Interviewer: What is the target, and where does the binder sit?

Designer: The target is MazF, a bacterial endoribonuclease. The binder is a nanobody, modelled against a helix near MazF's C-terminus, the tail that follows it and a neighbouring loop. All structures and outcomes here are computed predictions, plausible but unconfirmed by measurement.

Interviewer: The target sequence is: MVKQYDIIKLNLNPVQGNEKGNYRPCLVVNITEFTKQSGFAWVIPITSRKQSRYPTDVIVETEKGLINGVVDCAHIRTVDLYTRSHQKVDVLKANKIEEVKDILTGIMDL

The starting nanobody is: EVQVVESGGGLVQPGGSLRLSCAASGFTFSGARYVMGWYRQAPGNQHERVAIITGTDYTEYPDSVKGRFTISRDNAKNTGYLQMNSLKSEDTAVYYCATSRHFLKIDNPDYWGQGTQVTVSS

Co-folded model of the target and the binder:
Amino acid sequence: MVKQYDIIKLNLNPVQGNEKGNYRPCLVVNITEFTKQSGFAWVIPITSRKQSRYPTDVIVETEKGLINGVVDCAHIRTVDLYTRSHQKVDVLKANKIEEVKDILTGIMDL
Amino acid sequence: EVQVVESGGGLVQPGGSLRLSCAASGFTFSGARYVMGWYRQAPGNQHERVAIITGTDYTEYPDSVKGRFTISRDNAKNTGYLQMNSLKSEDTAVYYCATSRHFLKIDNPDYWGQGTQVTVSS
């Protein structure tokens, strides 16, 4: 079961014929019960850049150390996890979770 | 009430250095939801943003000062800083510290100091 603040690899591109899509790491930001009830997740793609380029960026640190890059909070998306191939690969560290929460709530003026 | 007060301005030779300080009260440089910045105004010109820092340590500098100026903060002292190196006559201006609880308000922060004069002259 996909949980809040899991990092999952998603196939964001359509698959044609026998092609495998490009799996990209994405951070799940919604509460887990939302996904359980709806099958949707609100995800933020993680880019490969090493430096923060925008005030909405959060530099990634993960529990397993498997994912590097930047959470690009400006590019939040909704995805249907019943129809998209996905794989859990890591979890964002607690201190970075707090930064993401601050950025998202700041963008929404909450 | 939020107040910010600049200090550290003065007269310096071209190529010299100055460090400006921004002491805040009624506002805490903690968490990720703030921006603090330095802005300057020369006579006859509009304000120019010269450095910002957010609570996630995102920083931004225009090309005119990039590599010469460094913004920083000391959360324990509730104070921001601008280290200015390799100063040029074009850097002569009144320098303002400004801040907001909305980290995206970088062009027009809510709280401004009264400014400190920096003069670069041989």

How are mutants compared?

Designer: Each is judged against the template, the best design so far. Numbering runs sequentially along each chain, without an antibody scheme, and all mutations are in the nanobody.

Interviewer: What does Tyr58Val do?

Designer: It ranks lower. Tyr58, in the CDR2 loop, lies along the target loop from Ser52 to Pro55. With valine, the nanobody has no reliable placement, perhaps because a short, branched side chain cannot cover the same surface as a ring.

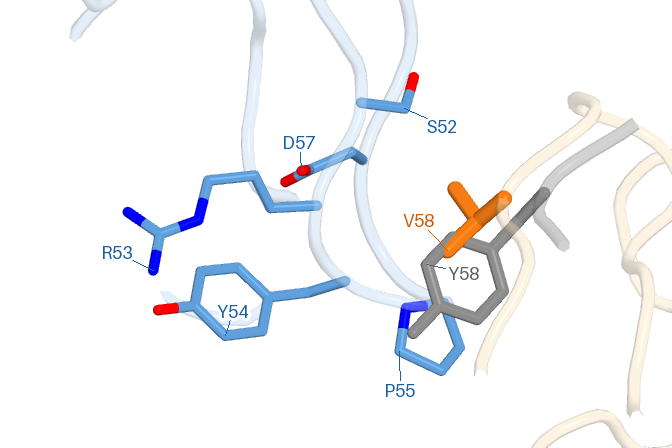
Tyr58Val, with the old side chain gray, the new one orange, and target residues Ser52 to Pro55 and Asp57 blue. The close-ups each come from a single predicted structure, whose polar contacts are dashed; only those that persist from model to model count as bonds in the text.

Interviewer: And Ala32Asp with Arg33His, in CDR1?

Designer: That pair is predicted to be deleterious. Both original residues touch the target's Asp102, and Arg33 also reaches its Thr105 and hydrogen bonds to its Leu110 backbone. The mutant's position is uncertain. An aspartate might repel Asp102, but the two effects cannot be separated.

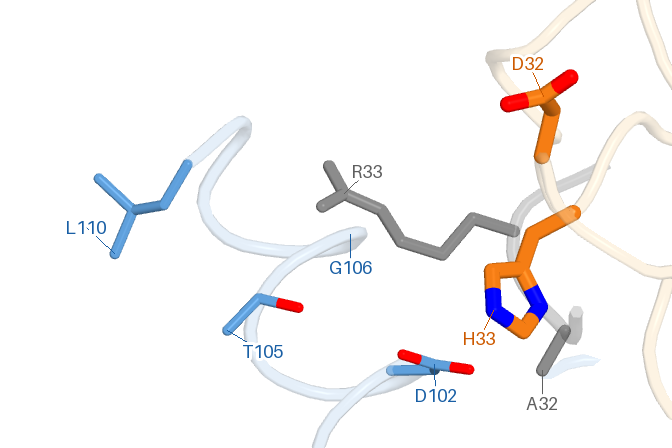
Ala32Asp and Arg33His laid onto the template's pose, near target Asp102, Thr105, Gly106 and Leu110.

Interviewer: How about Thr56Ser, Tyr58Met and Phe103Tyr together?

Designer: A predicted loss. The nanobody's Thr56 rests on target Glu99 and Ile103, while Phe103, in CDR3, sits against target Pro55, Thr56, Ile103 and Gly106. With both altered and the ring at 58 gone, no clear arrangement emerges, and no single mutation can be blamed.

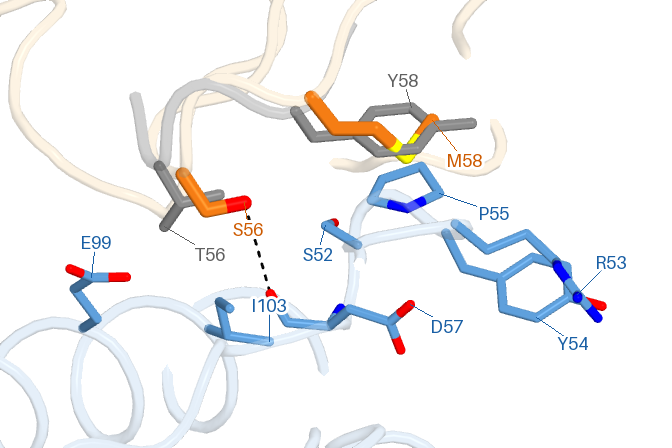
Thr56Ser and Tyr58Met beside target Ser52 to Pro55, Glu99 and Ile103.

Interviewer: What happens with Ala32Lys?

Designer: It is predicted to destabilize the complex. Ala32 lies against target Asp102 and hydrogen bonds to it through the backbone. Lysine offers a complementary charge, yet the nanobody no longer settles convincingly, which suggests that small size matters more here.

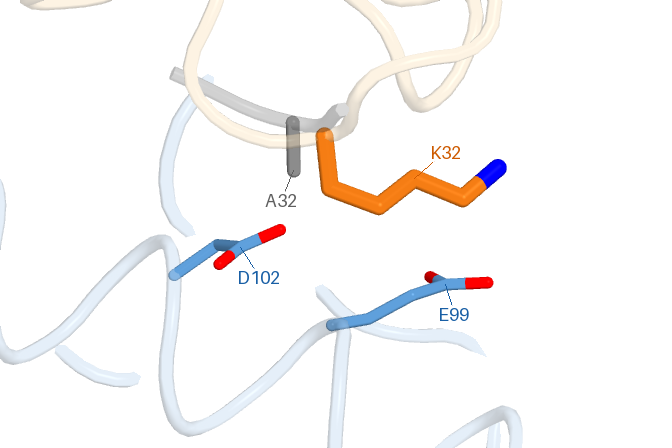
Ala32Lys next to target Glu99 and Asp102.

Interviewer: What about Arg33Asn with Tyr58Leu?

Designer: This mutant ranks lower. It replaces the arginine that reaches the target's helix and tail, along with the ring on the target loop. Its own contacts cannot be trusted, and either mutation could be responsible.

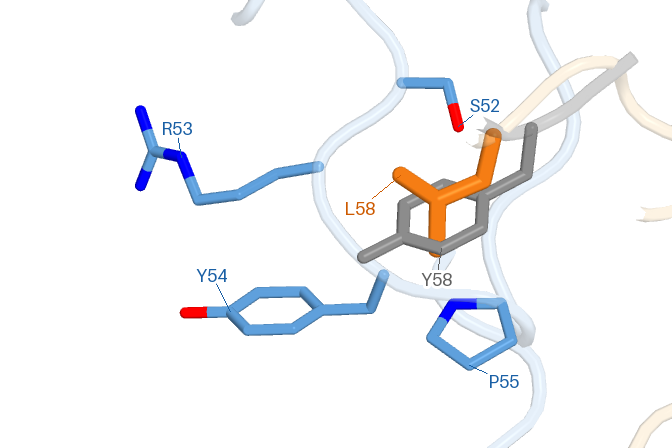
Tyr58Leu beside target Ser52, Arg53, Tyr54 and Pro55.

Interviewer: And Arg33Asn alone?

Designer: It is predicted to be neutral, so the template stays. Asparagine only grazes target Asp102 and Gly106, giving up the Thr105 contact and the hydrogen bond to Leu110. Those interactions seem dispensable, which points to Tyr58Leu as the likelier problem in the previous pair.

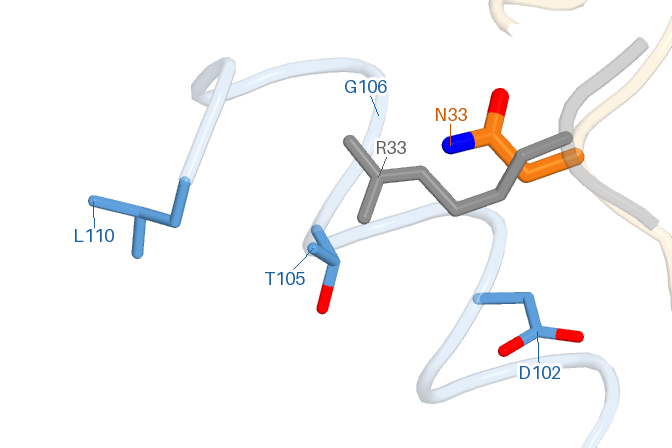
Arg33Asn among target Asp102, Thr105, Gly106 and Leu110.

Interviewer: How does Leu104Glu fare, in CDR3?

Designer: It is predicted to be harmful. Leu104 leans on target Pro55, whereas the glutamate mutant finds no dependable position. Moving a charge out of water and against a nonpolar ring is costly, a likely explanation.

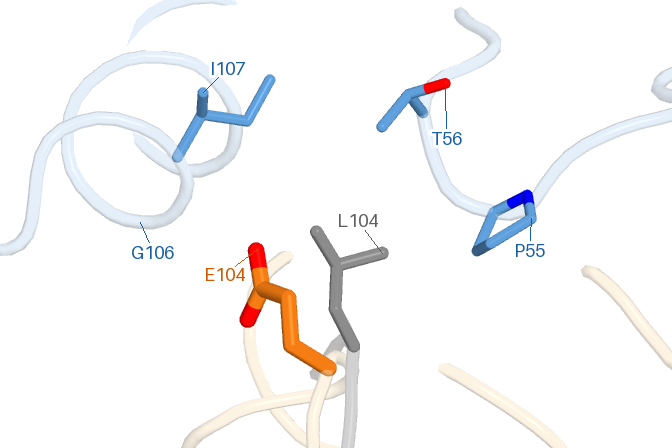
Leu104Glu near target Pro55, Thr56, Gly106 and Ile107.

Interviewer: What does Phe103Leu do?

Designer: It ranks lower too. Phe103 bridges the target's loop, at Pro55 and Thr56, and its helix, at Ile103 and Gly106. Leucine leaves the complex poorly defined, so being hydrophobic is apparently not enough. Reach or shape may also matter.

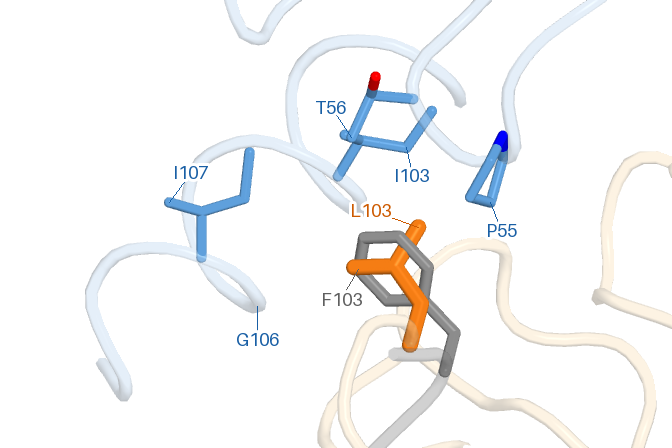
Phe103Leu with target Pro55, Thr56, Ile103, Gly106 and Ile107.

Interviewer: And Tyr58Phe?

Designer: That is predicted to be harmless, though it is not carried forward. Phenylalanine loses the contact with target Ser52 but still covers Arg53, Tyr54 and Pro55. Set beside the valine result, this suggests that the ring does the work and the hydroxyl is optional.

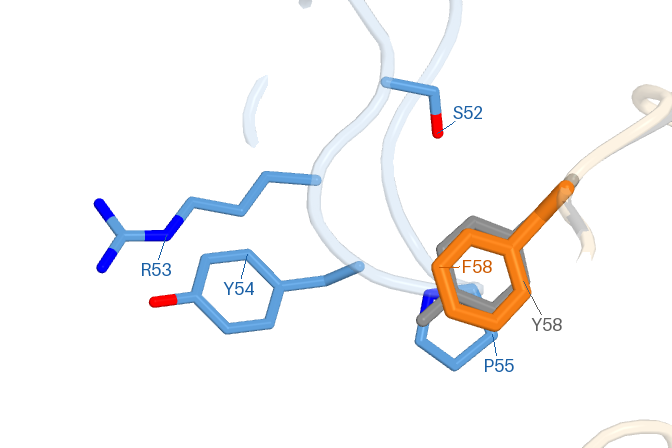
Tyr58Phe alongside target Ser52 to Pro55.

Interviewer: What of Thr56Lys with Phe103Met?

Designer: The pair is a predicted loss. Threonine's contacts with target Glu99 and Ile103, and phenylalanine's bridge from loop to helix, give way to an uncertain placement. Lysine may be too bulky there, but neither mutation is isolated.

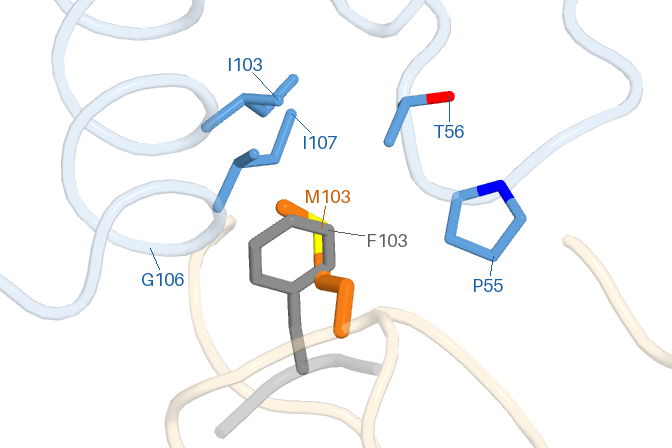
Phe103Met near target Pro55, Thr56, Ile103, Gly106 and Ile107.

Interviewer: How do Arg33Asn, Tyr58Pro and Phe103Gly do together?

Designer: They are predicted to be deleterious. Both aromatic rings that meet target Pro55 disappear, and the nanobody cannot be placed with confidence. Since Arg33Asn alone is neutral, the other two mutations are the probable cause.

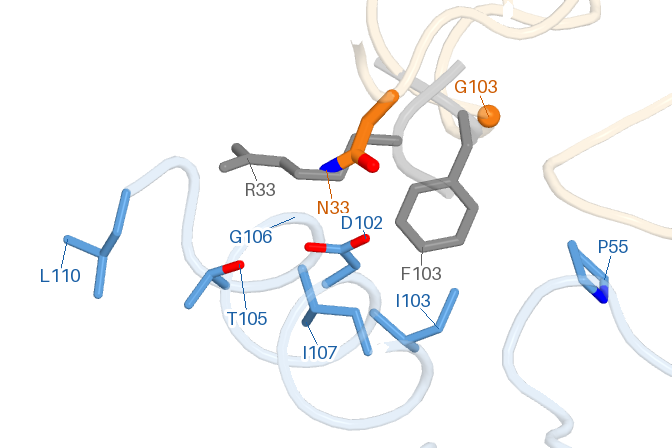
Arg33Asn and Phe103Gly laid onto the template's pose, with target residues including Pro55, Asp102, Ile103 and Leu110.

Interviewer: And Tyr58Phe, His102Asn and Phe103Met together?

Designer: This mutant ranks higher and becomes the template. In CDR3, His102 only brushes target Asp109, whereas Asn102 sits against target Gly106 and hydrogen bonds to its backbone, which glycine leaves accessible. Met103 keeps the contacts with target Pro55, Ile103 and Gly106 but loses Thr56, and Phe58 again gives up only Ser52.

Elsewhere, Leu104 shifts from target Pro55 to Thr56 and Ile107, and Ala32 picks up target Glu99. The new hydrogen bond and a flexible methionine may let CDR3 seat better, but the credit belongs to the combination.

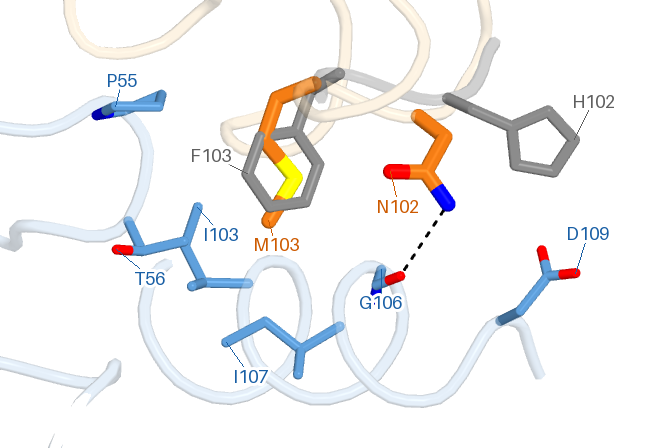
His102Asn and Phe103Met with target Pro55, Thr56, Ile103, Gly106, Ile107 and Asp109.

Interviewer: On that template, what does Leu104Arg do?

Designer: It ranks far lower. Leucine's fit against target Thr56 and Ile107 is replaced by no credible arrangement. With glutamate also unfavorable, the inference is that this patch suits neither charge.

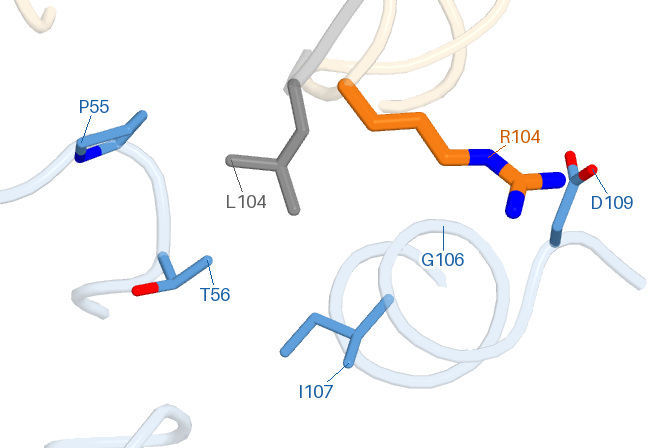
Leu104Arg laid onto the template's pose, near target Pro55, Thr56, Ile107 and Asp109.

Interviewer: What about Arg33Pro?

Designer: A large predicted loss. In this template Arg33 rests on target Asp102, and with proline the placement becomes unreliable. Since asparagine is tolerated in the starting design, the trouble is probably the backbone: proline restricts its shape and has no amide hydrogen to donate.

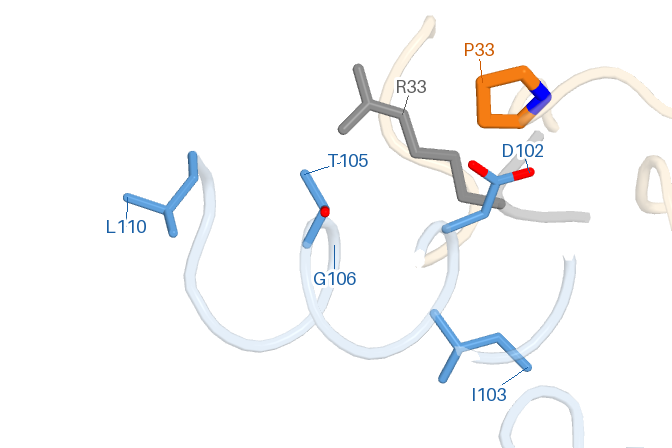
Arg33Pro beside target Asp102, Ile103, Thr105, Gly106 and Leu110.

Interviewer: And Val35Ala, in CDR1?

Designer: It is predicted to be beneficial, and it joins the template. Neither valine nor alanine makes a lasting contact with the target, so the contacts do not explain the gain.

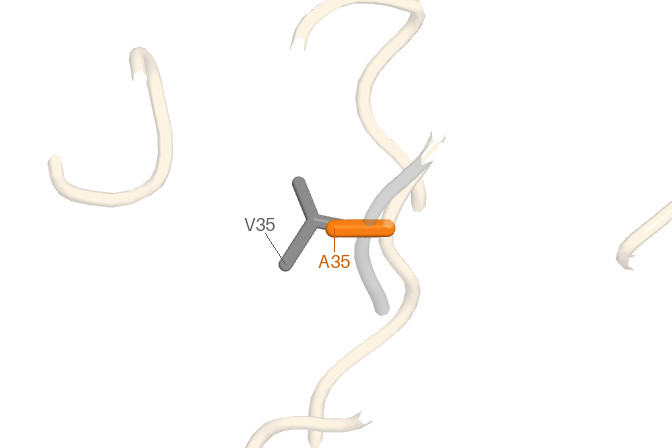
Val35Ala, with no target residue close enough to be drawn.

Interviewer: How does Gly31Arg with Ala32Leu fare?

Designer: It ranks lower, so neither is kept. Gly31 hardly reaches target Asp102, while Arg31 forms a salt bridge with it. Arg33 adds a salt bridge and a backbone hydrogen bond to the same aspartate, and the nanobody's Thr56 gains a hydrogen bond to the target's Pro55 backbone. Leu32 keeps alanine's contacts with target Glu99 and Asp102 but loses Ile103. Leucine may spoil a close fit against the helix, and added polar contacts evidently do not guarantee a gain.

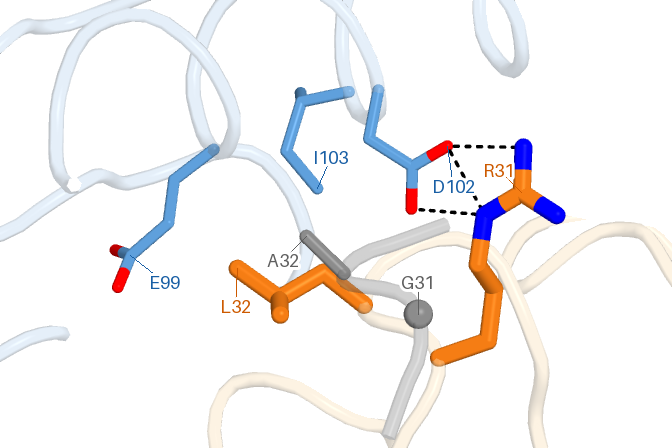
Gly31Arg and Ala32Leu by target Glu99, Asp102 and Ile103.

Interviewer: What about Thr54Ile, Leu104Phe and Lys105Asp?

Designer: They are predicted to destabilize the complex severely. In the template, Thr54 of CDR2 skims target Pro55, Leu104 meets target Thr56 and Ile107, and Lys105 forms a salt bridge with target Asp109. The mutant has no well-defined position. Turning that charge attraction into repulsion is a plausible cause, though the bulkier residues could contribute.

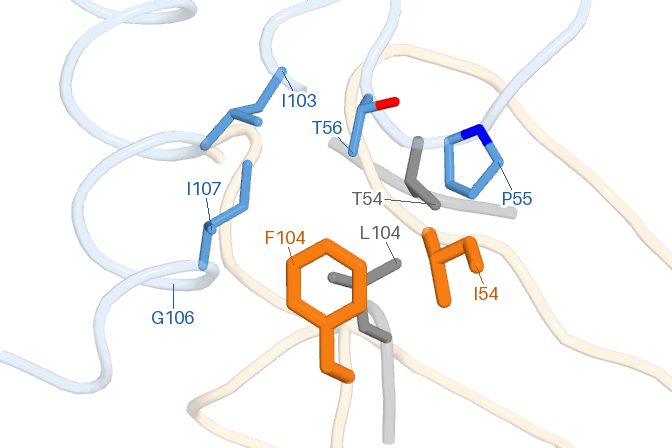
Thr54Ile and Leu104Phe with target Pro55, Thr56, Ile103, Gly106 and Ile107.

Interviewer: And Gly31Arg with Phe58Tyr?

Designer: A predicted gain, and both are carried forward. Arg31 again replaces glycine's faint contact with a salt bridge to target Asp102. Arg33 gains a backbone hydrogen bond to Asp102 and a hydrogen bond to target Thr105. Tyr58 covers target Arg53, Tyr54 and Pro55, just as phenylalanine does. That makes arginine the likelier contributor, and Ala32Leu the likelier problem earlier, although Gly31Arg never appears alone.

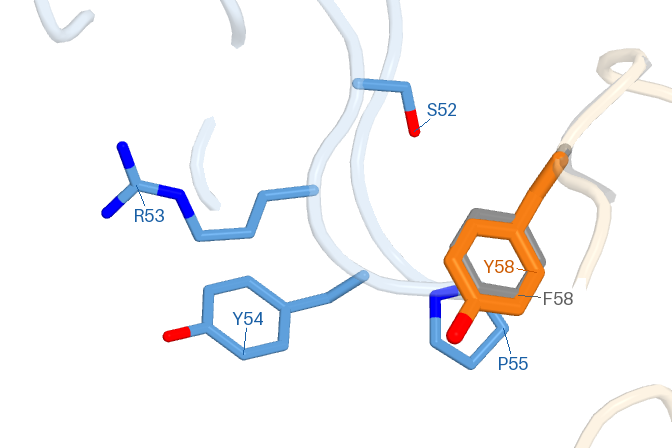
Phe58Tyr beside target Ser52, Arg53, Tyr54 and Pro55.

Interviewer: Which design is best overall?

Designer: That one. It carries Gly31Arg, Val35Ala, His102Asn and Phe103Met, with position 58 back to tyrosine. It ranks far higher than the start, and its interface is predicted with moderate confidence.

Its sequence is: EVQVVESGGGLVQPGGSLRLSCAASGFTFSRARYAMGWYRQAPGNQHERVAIITGTDYTEYPDSVKGRFTISRDNAKNTGYLQMNSLKSEDTAVYYCATSRNMLKIDNPDYWGQGTQVTVSS

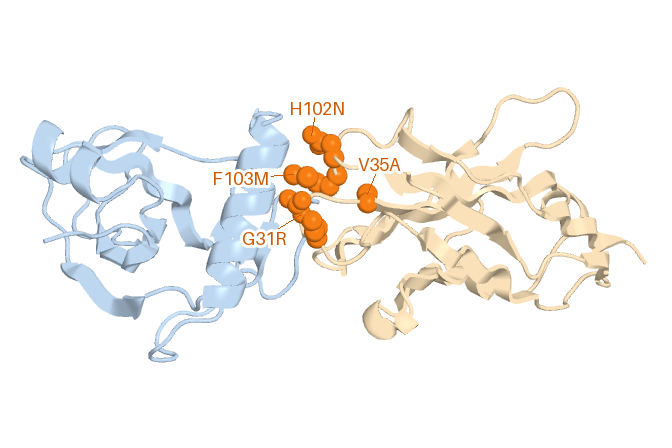
The whole final complex, with the target pale blue, the nanobody pale orange and side chains that differ from the start as orange spheres.

Interviewer: So what does this target want from a binder?

Designer: The predictions favor a nonpolar centre with polar contacts around it. In the centre, they favor an aromatic ring at nanobody position 58, tyrosine or phenylalanine, over target Arg53 to Pro55. Position 103 suits a hydrophobic side chain that spans target Pro55, Ile103 and Gly106, either phenylalanine or, alongside Asn102, methionine. Leucine at 104 covers target Pro55, Thr56 and Ile107.

Around that centre, the favored design pairs Arg31 with target Asp102 and Lys105 with target Asp109, while Asn102 hydrogen bonds to the target's Gly106 backbone. A small alanine at 32 sits close to the helix, and the backbones of 32 and 33 both hydrogen bond to Asp102. Alanine is also preferred to valine at 35, for unclear reasons.

The predictions argue against a charge at 104, proline at 33, valine at 58, leucine at 103 and lysine at 32. Other enlargements at 32, other nonaromatic residues at 58 and an acid at 105 also look unfavorable, though that evidence comes only from combined mutations.